The binder covered an arginine-rich surface of a bacterial RelE/ParE family toxin from a type II toxin-antitoxin system. The site ran across several strands, an adjoining loop and the toxin's C-terminal tail.

Target sequence: MSEGPPSPSYEIRVERAAAKALAKRVRQEDAERIRRAIDDLAAEPRPPQSIELRGREGRRLRVGDYRVIYEVDDDELIVTVLGVGHRRDVYR

Starting design, a 92-residue minibinder: SERRLYSRAVDDLFDEMDRQVERSLDEDPDMPLEENSERVFRRVMRRLEERHPDLRERYPAIYQRLENIAREEIPEDVETVARRRAEARARQ

Predicted structure:
Amino acid sequence: MSEGPPSPSYEIRVERAAAKALAKRVRQEDAERIRRAIDDLAAEPRPPQSIELRGREGRRLRVGDYRVIYEVDDDELIVTVLGVGHRRDVYR
Amino acid sequence: SERRLYSRAVDDLFDEMDRQVERSLDEDPDMPLEENSERVFRRVMRRLEERHPDLRERYPAIYQRLENIAREEIPEDVETVARRRAEARARQ
Repeated sequence: MSEGPPSPSYEIRVERAAAKALAKRVRQEDAERIRRAIDDLAAEPRPPQSIELRGREGRRLRVGDYRVIYEVDDDELIVTVLGVGHRRDVYR
Repeated sequence: SERRLYSRAVDDLFDEMDRQVERSLDEDPDMPLEENSERVFRRVMRRLEERHPDLRERYPAIYQRLENIAREEIPEDVETVARRRAEARARQ
């Protein structure tokens, strides 16, 4: 077969704090954009808008002025979203 | 408390980043991204240390975390503001 096997798809898990932040602290139009960017991690957990965090475990995805803090487990094929917030707030 | 110190220092960091990115692009609009980002980083950290004397010595974990945030955020800020300014000039 000239085509390889399908690329793996990651399960997206959103921790309660991150889900609450999306529901309550982010404008609706921004939240939709952030949710789409999070959903896209299922197919590509390390997109160009994401970097490894310095000095801690995990990665940080940029969506406009917002940041998504998450971890990738390649063995279990799980992306866990730990936090969402405005760039000024998310590092606290 | 240490927690209040960290919170204030994060606020001061982002305020200084905003100020120094704009200032650097005012001074040298065509500076290459990497060089500009390093200059901004040095200025920001110097100003932060002036605002919070002995931070590195007394609270090295906090200092390191602020430095990591600055290194992650400053290049994106420089690129974003430079691009915005170039677009504005093109419309004039």

At the start, the binder's first helix lay along the target's tail, meeting Arg87, Arg88, Tyr91 and Arg92. Its third helix reached from that tail across the target's strand residues Ile51, Arg60, Arg62 and Arg67 to the loop around Arg54. Nothing here was measured; every structure and outcome is a computed prediction. Each candidate made one swap in the baseline, meaning the best binder design up to that point.

E76D left the binder with stronger predicted binding. On the third helix, Glu76 had formed salt bridges with the target's Arg60, Arg62 and Arg67. The shorter Asp76 gave up Arg67 but kept the others and still rested against Arg62. Elsewhere, binder Asp18 gained a salt bridge to target Arg87 and binder Glu79 gained one to target Arg62, although binder Arg71 came close to the like charge of target Arg54. The shorter acid may have let the helices settle more favorably. This candidate became the baseline.

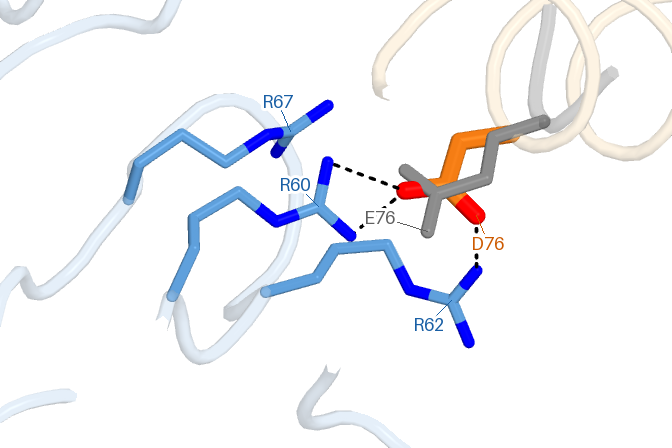
E76D, with the old side chain in gray, the new one in orange, and target residues Arg60, Arg62 and Arg67 in blue. In every panel, a dashed line is a polar contact in that particular model; the text goes by what most predictions agree on, which may be fewer bonds.

The expectation for R71Q was that binding would stay about the same. Arg71, on the binder's third helix, had leaned against target Arg54, putting positive charges close together. Gln71 kept the contact without the charge, but binder Asp18 lost its salt bridge to target Arg87. Either the repulsion cost little or its relief was offset, and the baseline kept Arg71.

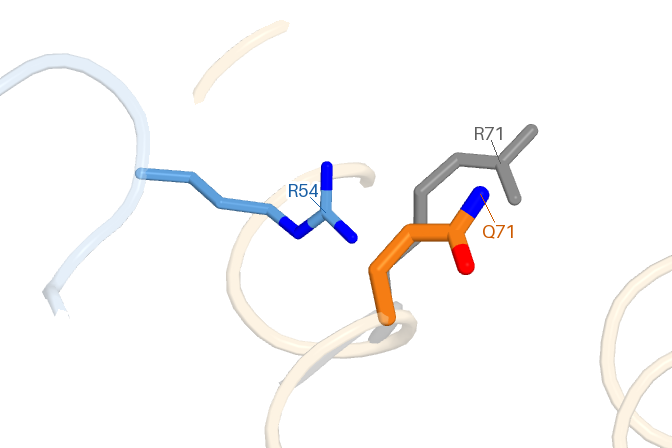
R71Q beside the target's Arg54.

D15Q was likely, relative to the baseline, to be detrimental to binding. Asp15 on the binder's first helix had formed a salt bridge with target Arg88, whereas the neutral Gln15 found no lasting partner. The hydrogen bond from binder Ser7 to target Arg92 also disappeared. A negative charge here seemed to help hold the helix against the basic tail, and the swap was dropped.

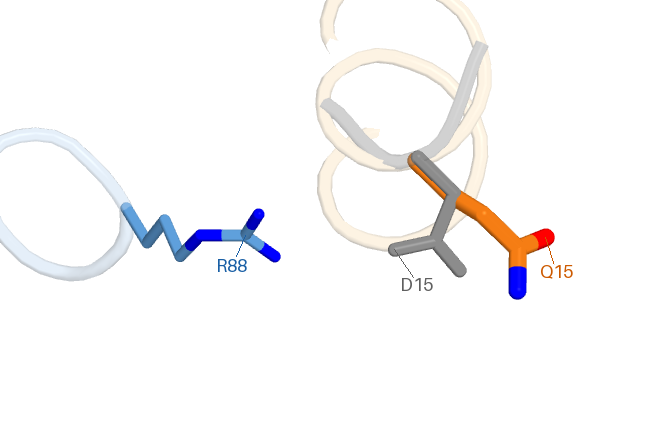
D15Q with the target's Arg88.

The next candidate carried D76Y, and predicted binding was greatly diminished. Tyr76 still lay against target Arg62 and made a hydrogen bond to the backbone of target Gly64, but the salt bridges to Arg60 and Arg62 were gone. Contacts shifted on both helices: binder Glu72 gained a salt bridge to target Arg60, for example, while binder Val10 lost touch with target Arg92. The bulky ring probably fitted poorly among the strand arginines. Asp76 stayed.

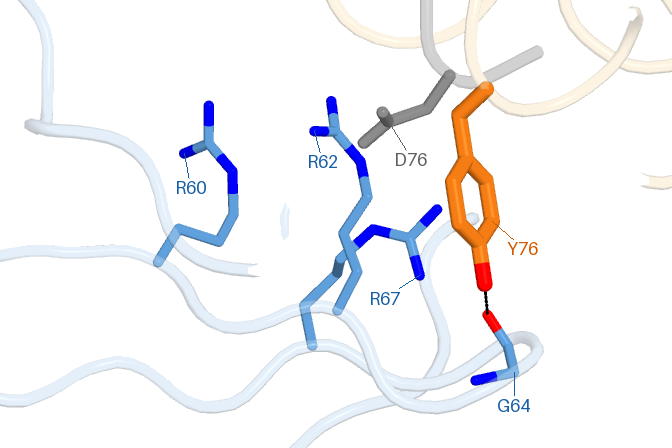
D76Y among target residues Arg60, Arg62, Gly64 and Arg67.

R84F made for a weaker binder in the prediction. Arg84, farther along the binder's third helix, had formed a salt bridge in the baseline with target Asp65, an acid on this otherwise basic surface. Phe84 made no consistent contact, and the bridge between binder Glu79 and target Arg62 went too. The ring apparently offered nothing to replace those charge pairs, so Arg84 was retained.

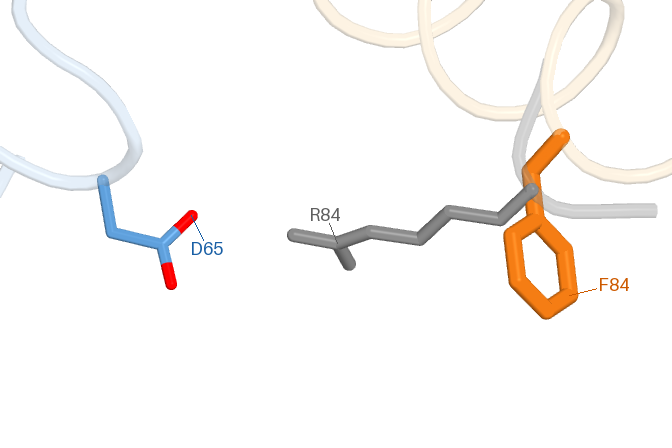
R84F and the target's Asp65.

E73W was expected to weaken binding severely. Glu73 on the binder's third helix had tied the strands to the tail, forming salt bridges with target Arg60, Arg67 and Arg87 while both touching and hydrogen bonding to target Tyr91. With Trp73, the binder could not be placed reliably on the target, so its new contacts were unknown. A large neutral ring presumably could not stand in for an acid surrounded by arginines. The candidate was set aside.

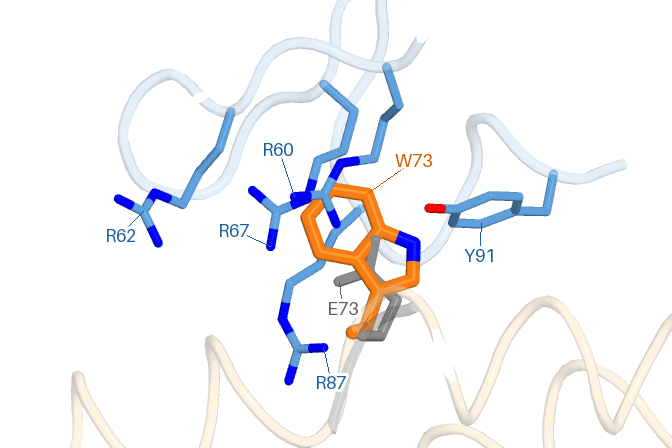
E73W, laid onto the earlier design's pose, with target residues Arg60, Arg62, Arg67, Arg87 and Tyr91.

Against the baseline, V10L was predicted to benefit binding. Val10 on the binder's first helix had touched only Arg92 of the target. Leu10 kept that contact and reached target Tyr91 as well, with no changes elsewhere. The longer nonpolar side chain plausibly covered more of the aromatic ring, shielding it from water. Leu10 joined Asp76 in the baseline.

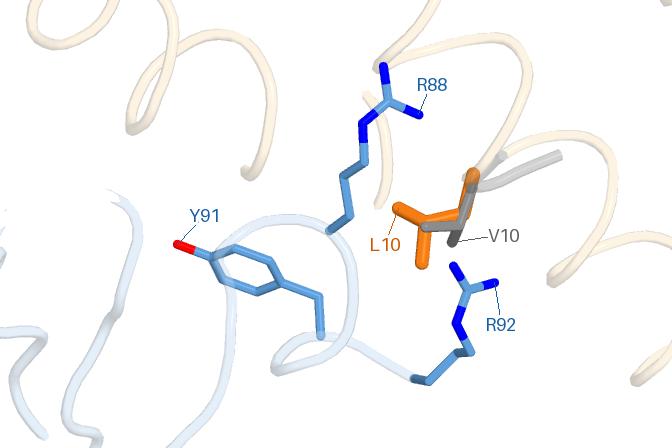
V10L next to target residues Arg88, Tyr91 and Arg92.

E72G was examined next, and computed binding fell sharply. Glu72 on the binder's third helix had nestled against target Ile51, Leu53 and Arg54 and hydrogen bonded to the Arg54 backbone, while its own backbone bonded to target Arg60. The Gly72 candidate gave no trustworthy arrangement of the complex. Glycine removes the side chain and also tends to destabilize helices, and either effect could have contributed. The swap was not kept.

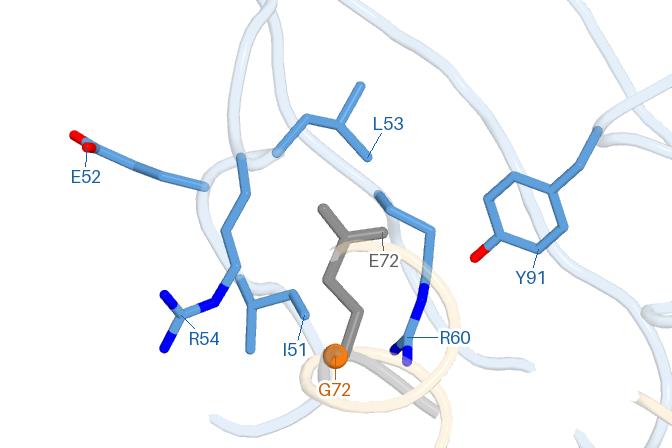
E72G, superimposed on the earlier design's pose, with target residues Ile51, Glu52, Leu53, Arg54, Arg60 and Tyr91.

F14S left the binder with lower predicted affinity. From the first helix, Phe14 had spread across the target's Arg87, Arg88 and Tyr91, but the small Ser14 reached only Arg88. Binder Glu73 lost its salt bridge to target Arg87, while binder Asp77 gained one to target Arg67. A broad aromatic face can lie against both arginine and tyrosine, which probably explained the preference here. The baseline kept Phe14.

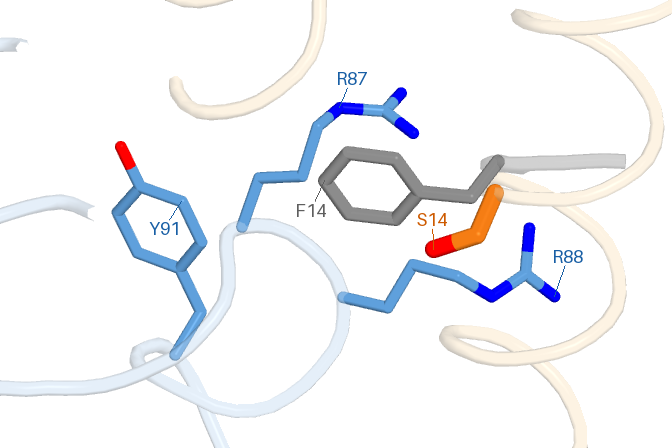
F14S facing the target's Arg87, Arg88 and Tyr91.

The prediction for E72D was that it strengthened binding. Asp72 no longer touched target Leu53, but it kept the contacts with Ile51 and Arg54 and the hydrogen bonds involving Arg54 and Arg60, and it added a salt bridge to Arg54. The charge of binder Arg71 was no longer close to that arginine, although binder Glu73 lost its bridge to target Arg87. The shorter acid seemed better placed to pair with the loop. It was carried forward with Leu10 and Asp76.

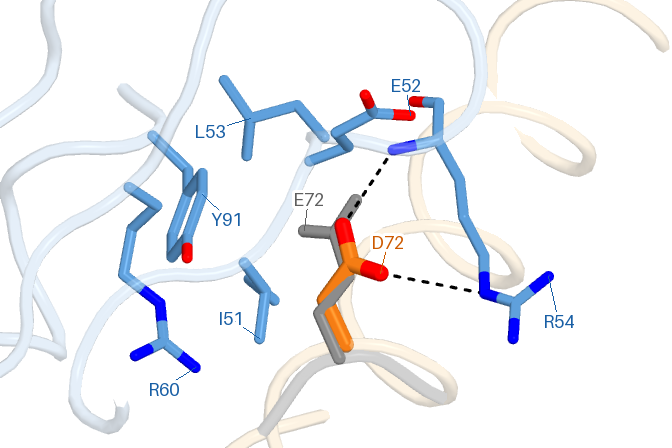
E72D with target residues Ile51, Glu52, Leu53, Arg54, Arg60 and Tyr91.

E67R was computed to be roughly neutral for binding relative to the new baseline. Neither Glu67 nor Arg67 on the binder's third helix made a persistent contact with the target. Even a charge reversal seemed tolerable at a position that did not engage the basic surface. The baseline was unchanged.

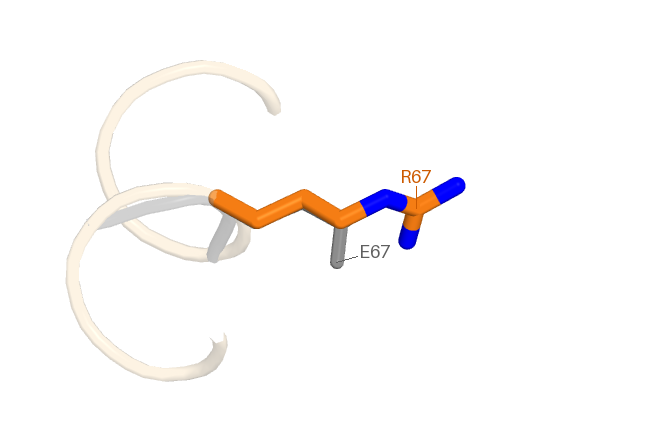
E67R, with no target residue close enough to be drawn.

Another candidate introduced D76Q, which diminished modelled binding. Gln76 remained against target Arg62 but lacked the salt bridges that Asp76 had made to Arg60 and Arg62. Binder Glu73 recovered its bridge to target Arg87 while losing its packing against target Arg67. Glutamine is both longer than aspartate and uncharged, so this swap alone could not separate size from charge. It was not adopted.

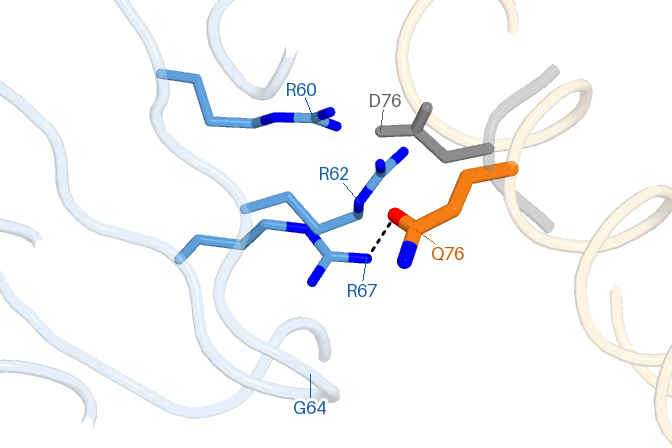
D76Q near target residues Arg60, Arg62, Gly64 and Arg67.

R3E left a binder predicted to be about as good as the baseline. Position 3, near the start of the first helix, had no sustained contact with the target as either arginine or glutamate. Making the binder more negative overall apparently brought little when the new acid had no partner. Arg3 remained.

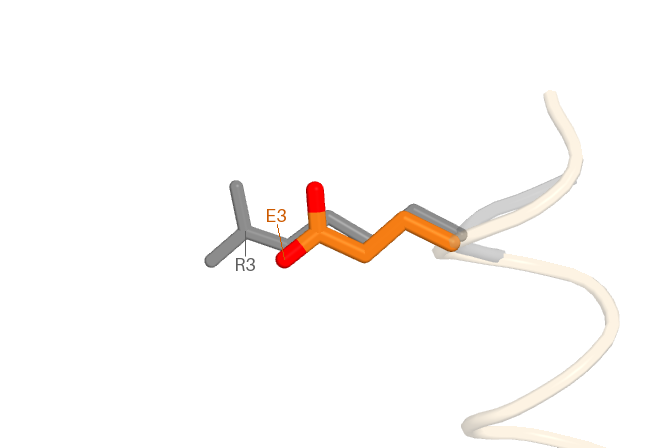
R3E, with no target residue near enough to appear.

D76S was expected to leave binding essentially unchanged. Ser76 replaced the salt bridges to target Arg60 and Arg62, and the packing against Arg62, with a hydrogen bond to Arg60. Its binder neighbor Asp77 gained a salt bridge to target Arg67, which may have compensated. Since serine matched aspartate while glutamate, glutamine and tyrosine all trailed it, a short polar side chain seemed to matter more here than charge. The baseline kept Asp76.

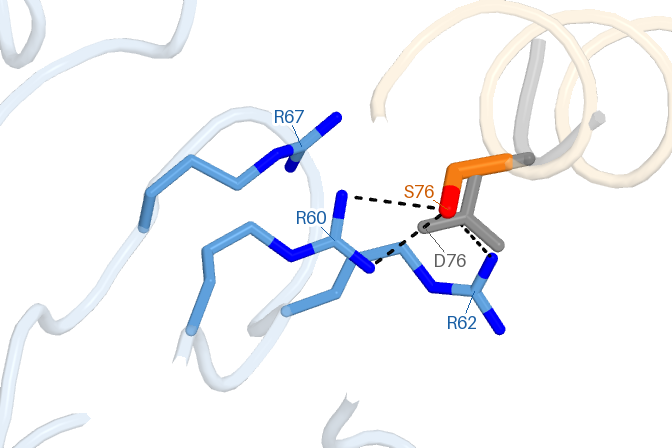
D76S alongside the target's Arg60, Arg62 and Arg67.

D15E was likely to be neutral for binding, as modelled against the baseline. Where Asp15 had formed a salt bridge with target Arg88, the longer Glu15 only grazed it. The direct contacts did not explain why this was tolerated when glutamine was not. One possibility was that a negative charge near the tail helped even without a close pairing. Asp15 was retained.

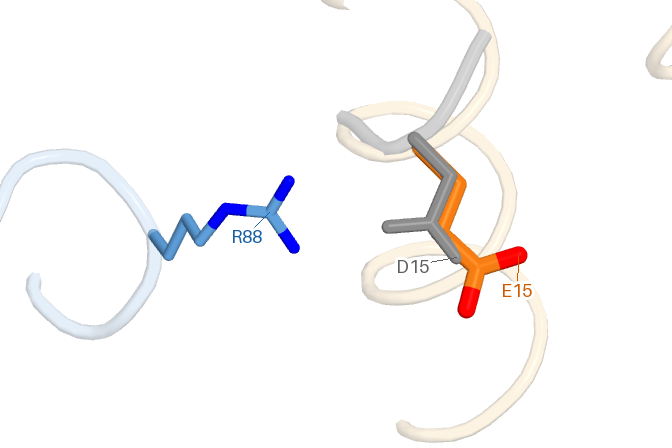
D15E beside the target's Arg88.

When N68K was examined, predicted binding dropped steeply. Asn68 on the binder's third helix had rested against target Arg54, and Lys68 touched both Arg54 and Gly55. The added contact was evidently no advantage, perhaps because it brought a positive charge and a longer chain up against an already basic loop. The swap was discarded.

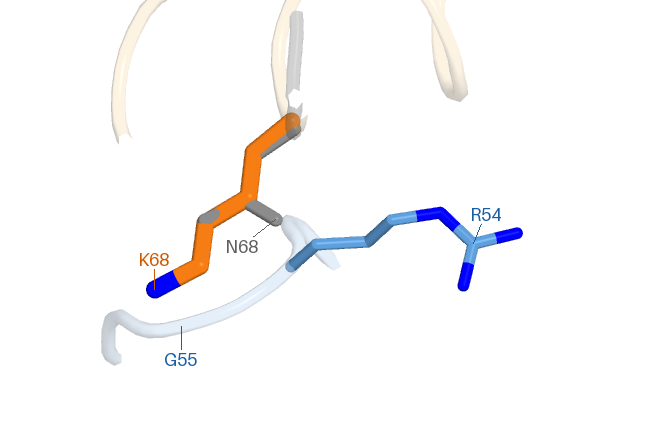
N68K with target residues Arg54 and Gly55.

N68Q produced a weaker binder by prediction, though the loss was smaller than with lysine. Gln68 lay against target Arg54 just as Asn68 had, so the contacts offered no explanation. Taken together, the swaps at this position suggested that extra length was unwelcome and that positive charge added to the cost. Asn68 stayed in the baseline.

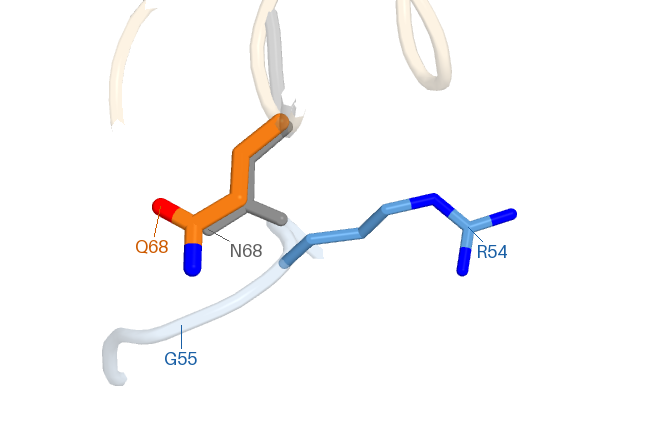
N68Q next to the target's Arg54 and Gly55.

The forecast for D72K was much weaker binding. Lys72 lost the aspartate's whole network with target Ile51, Arg54 and Arg60 and merely brushed target Tyr91. Binder Asn68 and Arg71 came away from target Arg54, and binder Glu73 lost its bridge to target Arg60. On the first helix, Asp11 gained a bridge to target Arg88, while Asp18 approached the like charge of target Asp65. Repulsion from the arginines probably pushed the third helix off the loop, and the swap was rejected.

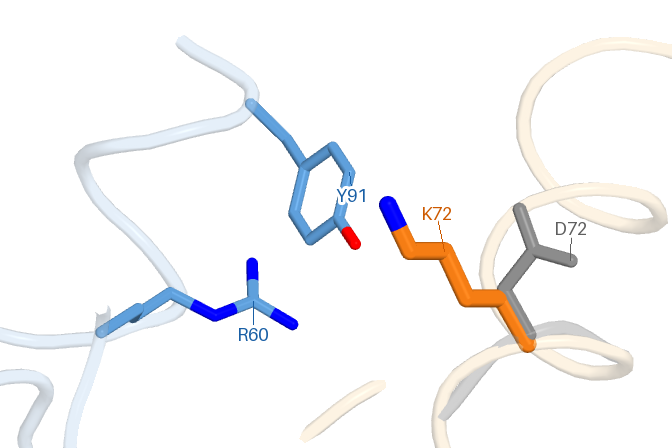
D72K, with the old binder laid onto the new pose and target residues Arg60 and Tyr91 drawn.

The best design overall combined V10L, E72D and E76D. It was predicted to bind far better than the starting design, and its interface was modelled with confidence.

Final sequence: SERRLYSRALDDLFDEMDRQVERSLDEDPDMPLEENSERVFRRVMRRLEERHPDLRERYPAIYQRLENIARDEIPDDVETVARRRAEARARQ

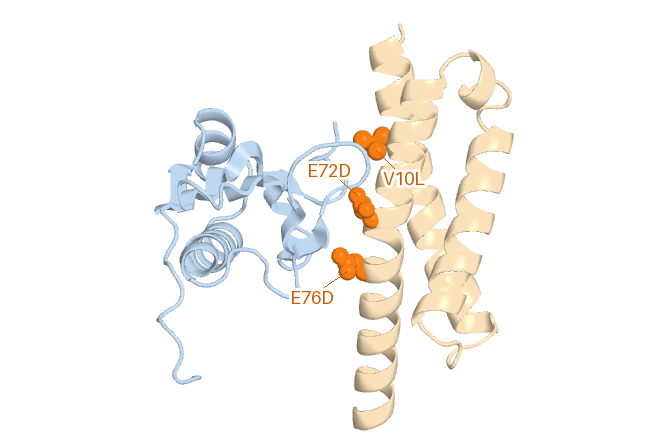
The whole final complex, with the target in pale blue, the binder in pale orange, and the side chains changed by V10L, E72D and E76D as orange spheres.

Across the target's strands and loop, the predictions favored precisely placed acids on the binder's third helix. Asp72 suited the site formed by target Ile51, Arg54 and Arg60, and Glu73 linked target Arg60 and Arg67 with Tyr91. Binder position 76 did best with a short polar side chain, either aspartate or serine, and position 68 with the compact asparagine. Binder Arg84 was preferred to phenylalanine, although its bridge to target Asp65 was not among the final contacts.

Along the target's tail, the predictions favored substantial nonpolar side chains on the first helix, with Leu10 and Phe14 against target Tyr91 and its neighboring arginines, and either acid at position 15. Binder Asp11, Asp18 and Asp77 also paired with tail arginines, but were never varied. The changes to avoid were positive charge at binder positions 68 and 72, bulky rings at 73 and 76, glutamine at 15, 68 or 76, and cutting back to serine at 14 or glycine at 72. Charge reversals at positions without target contacts made little predicted difference, so where a charge sat appeared to count for more than the binder's net charge.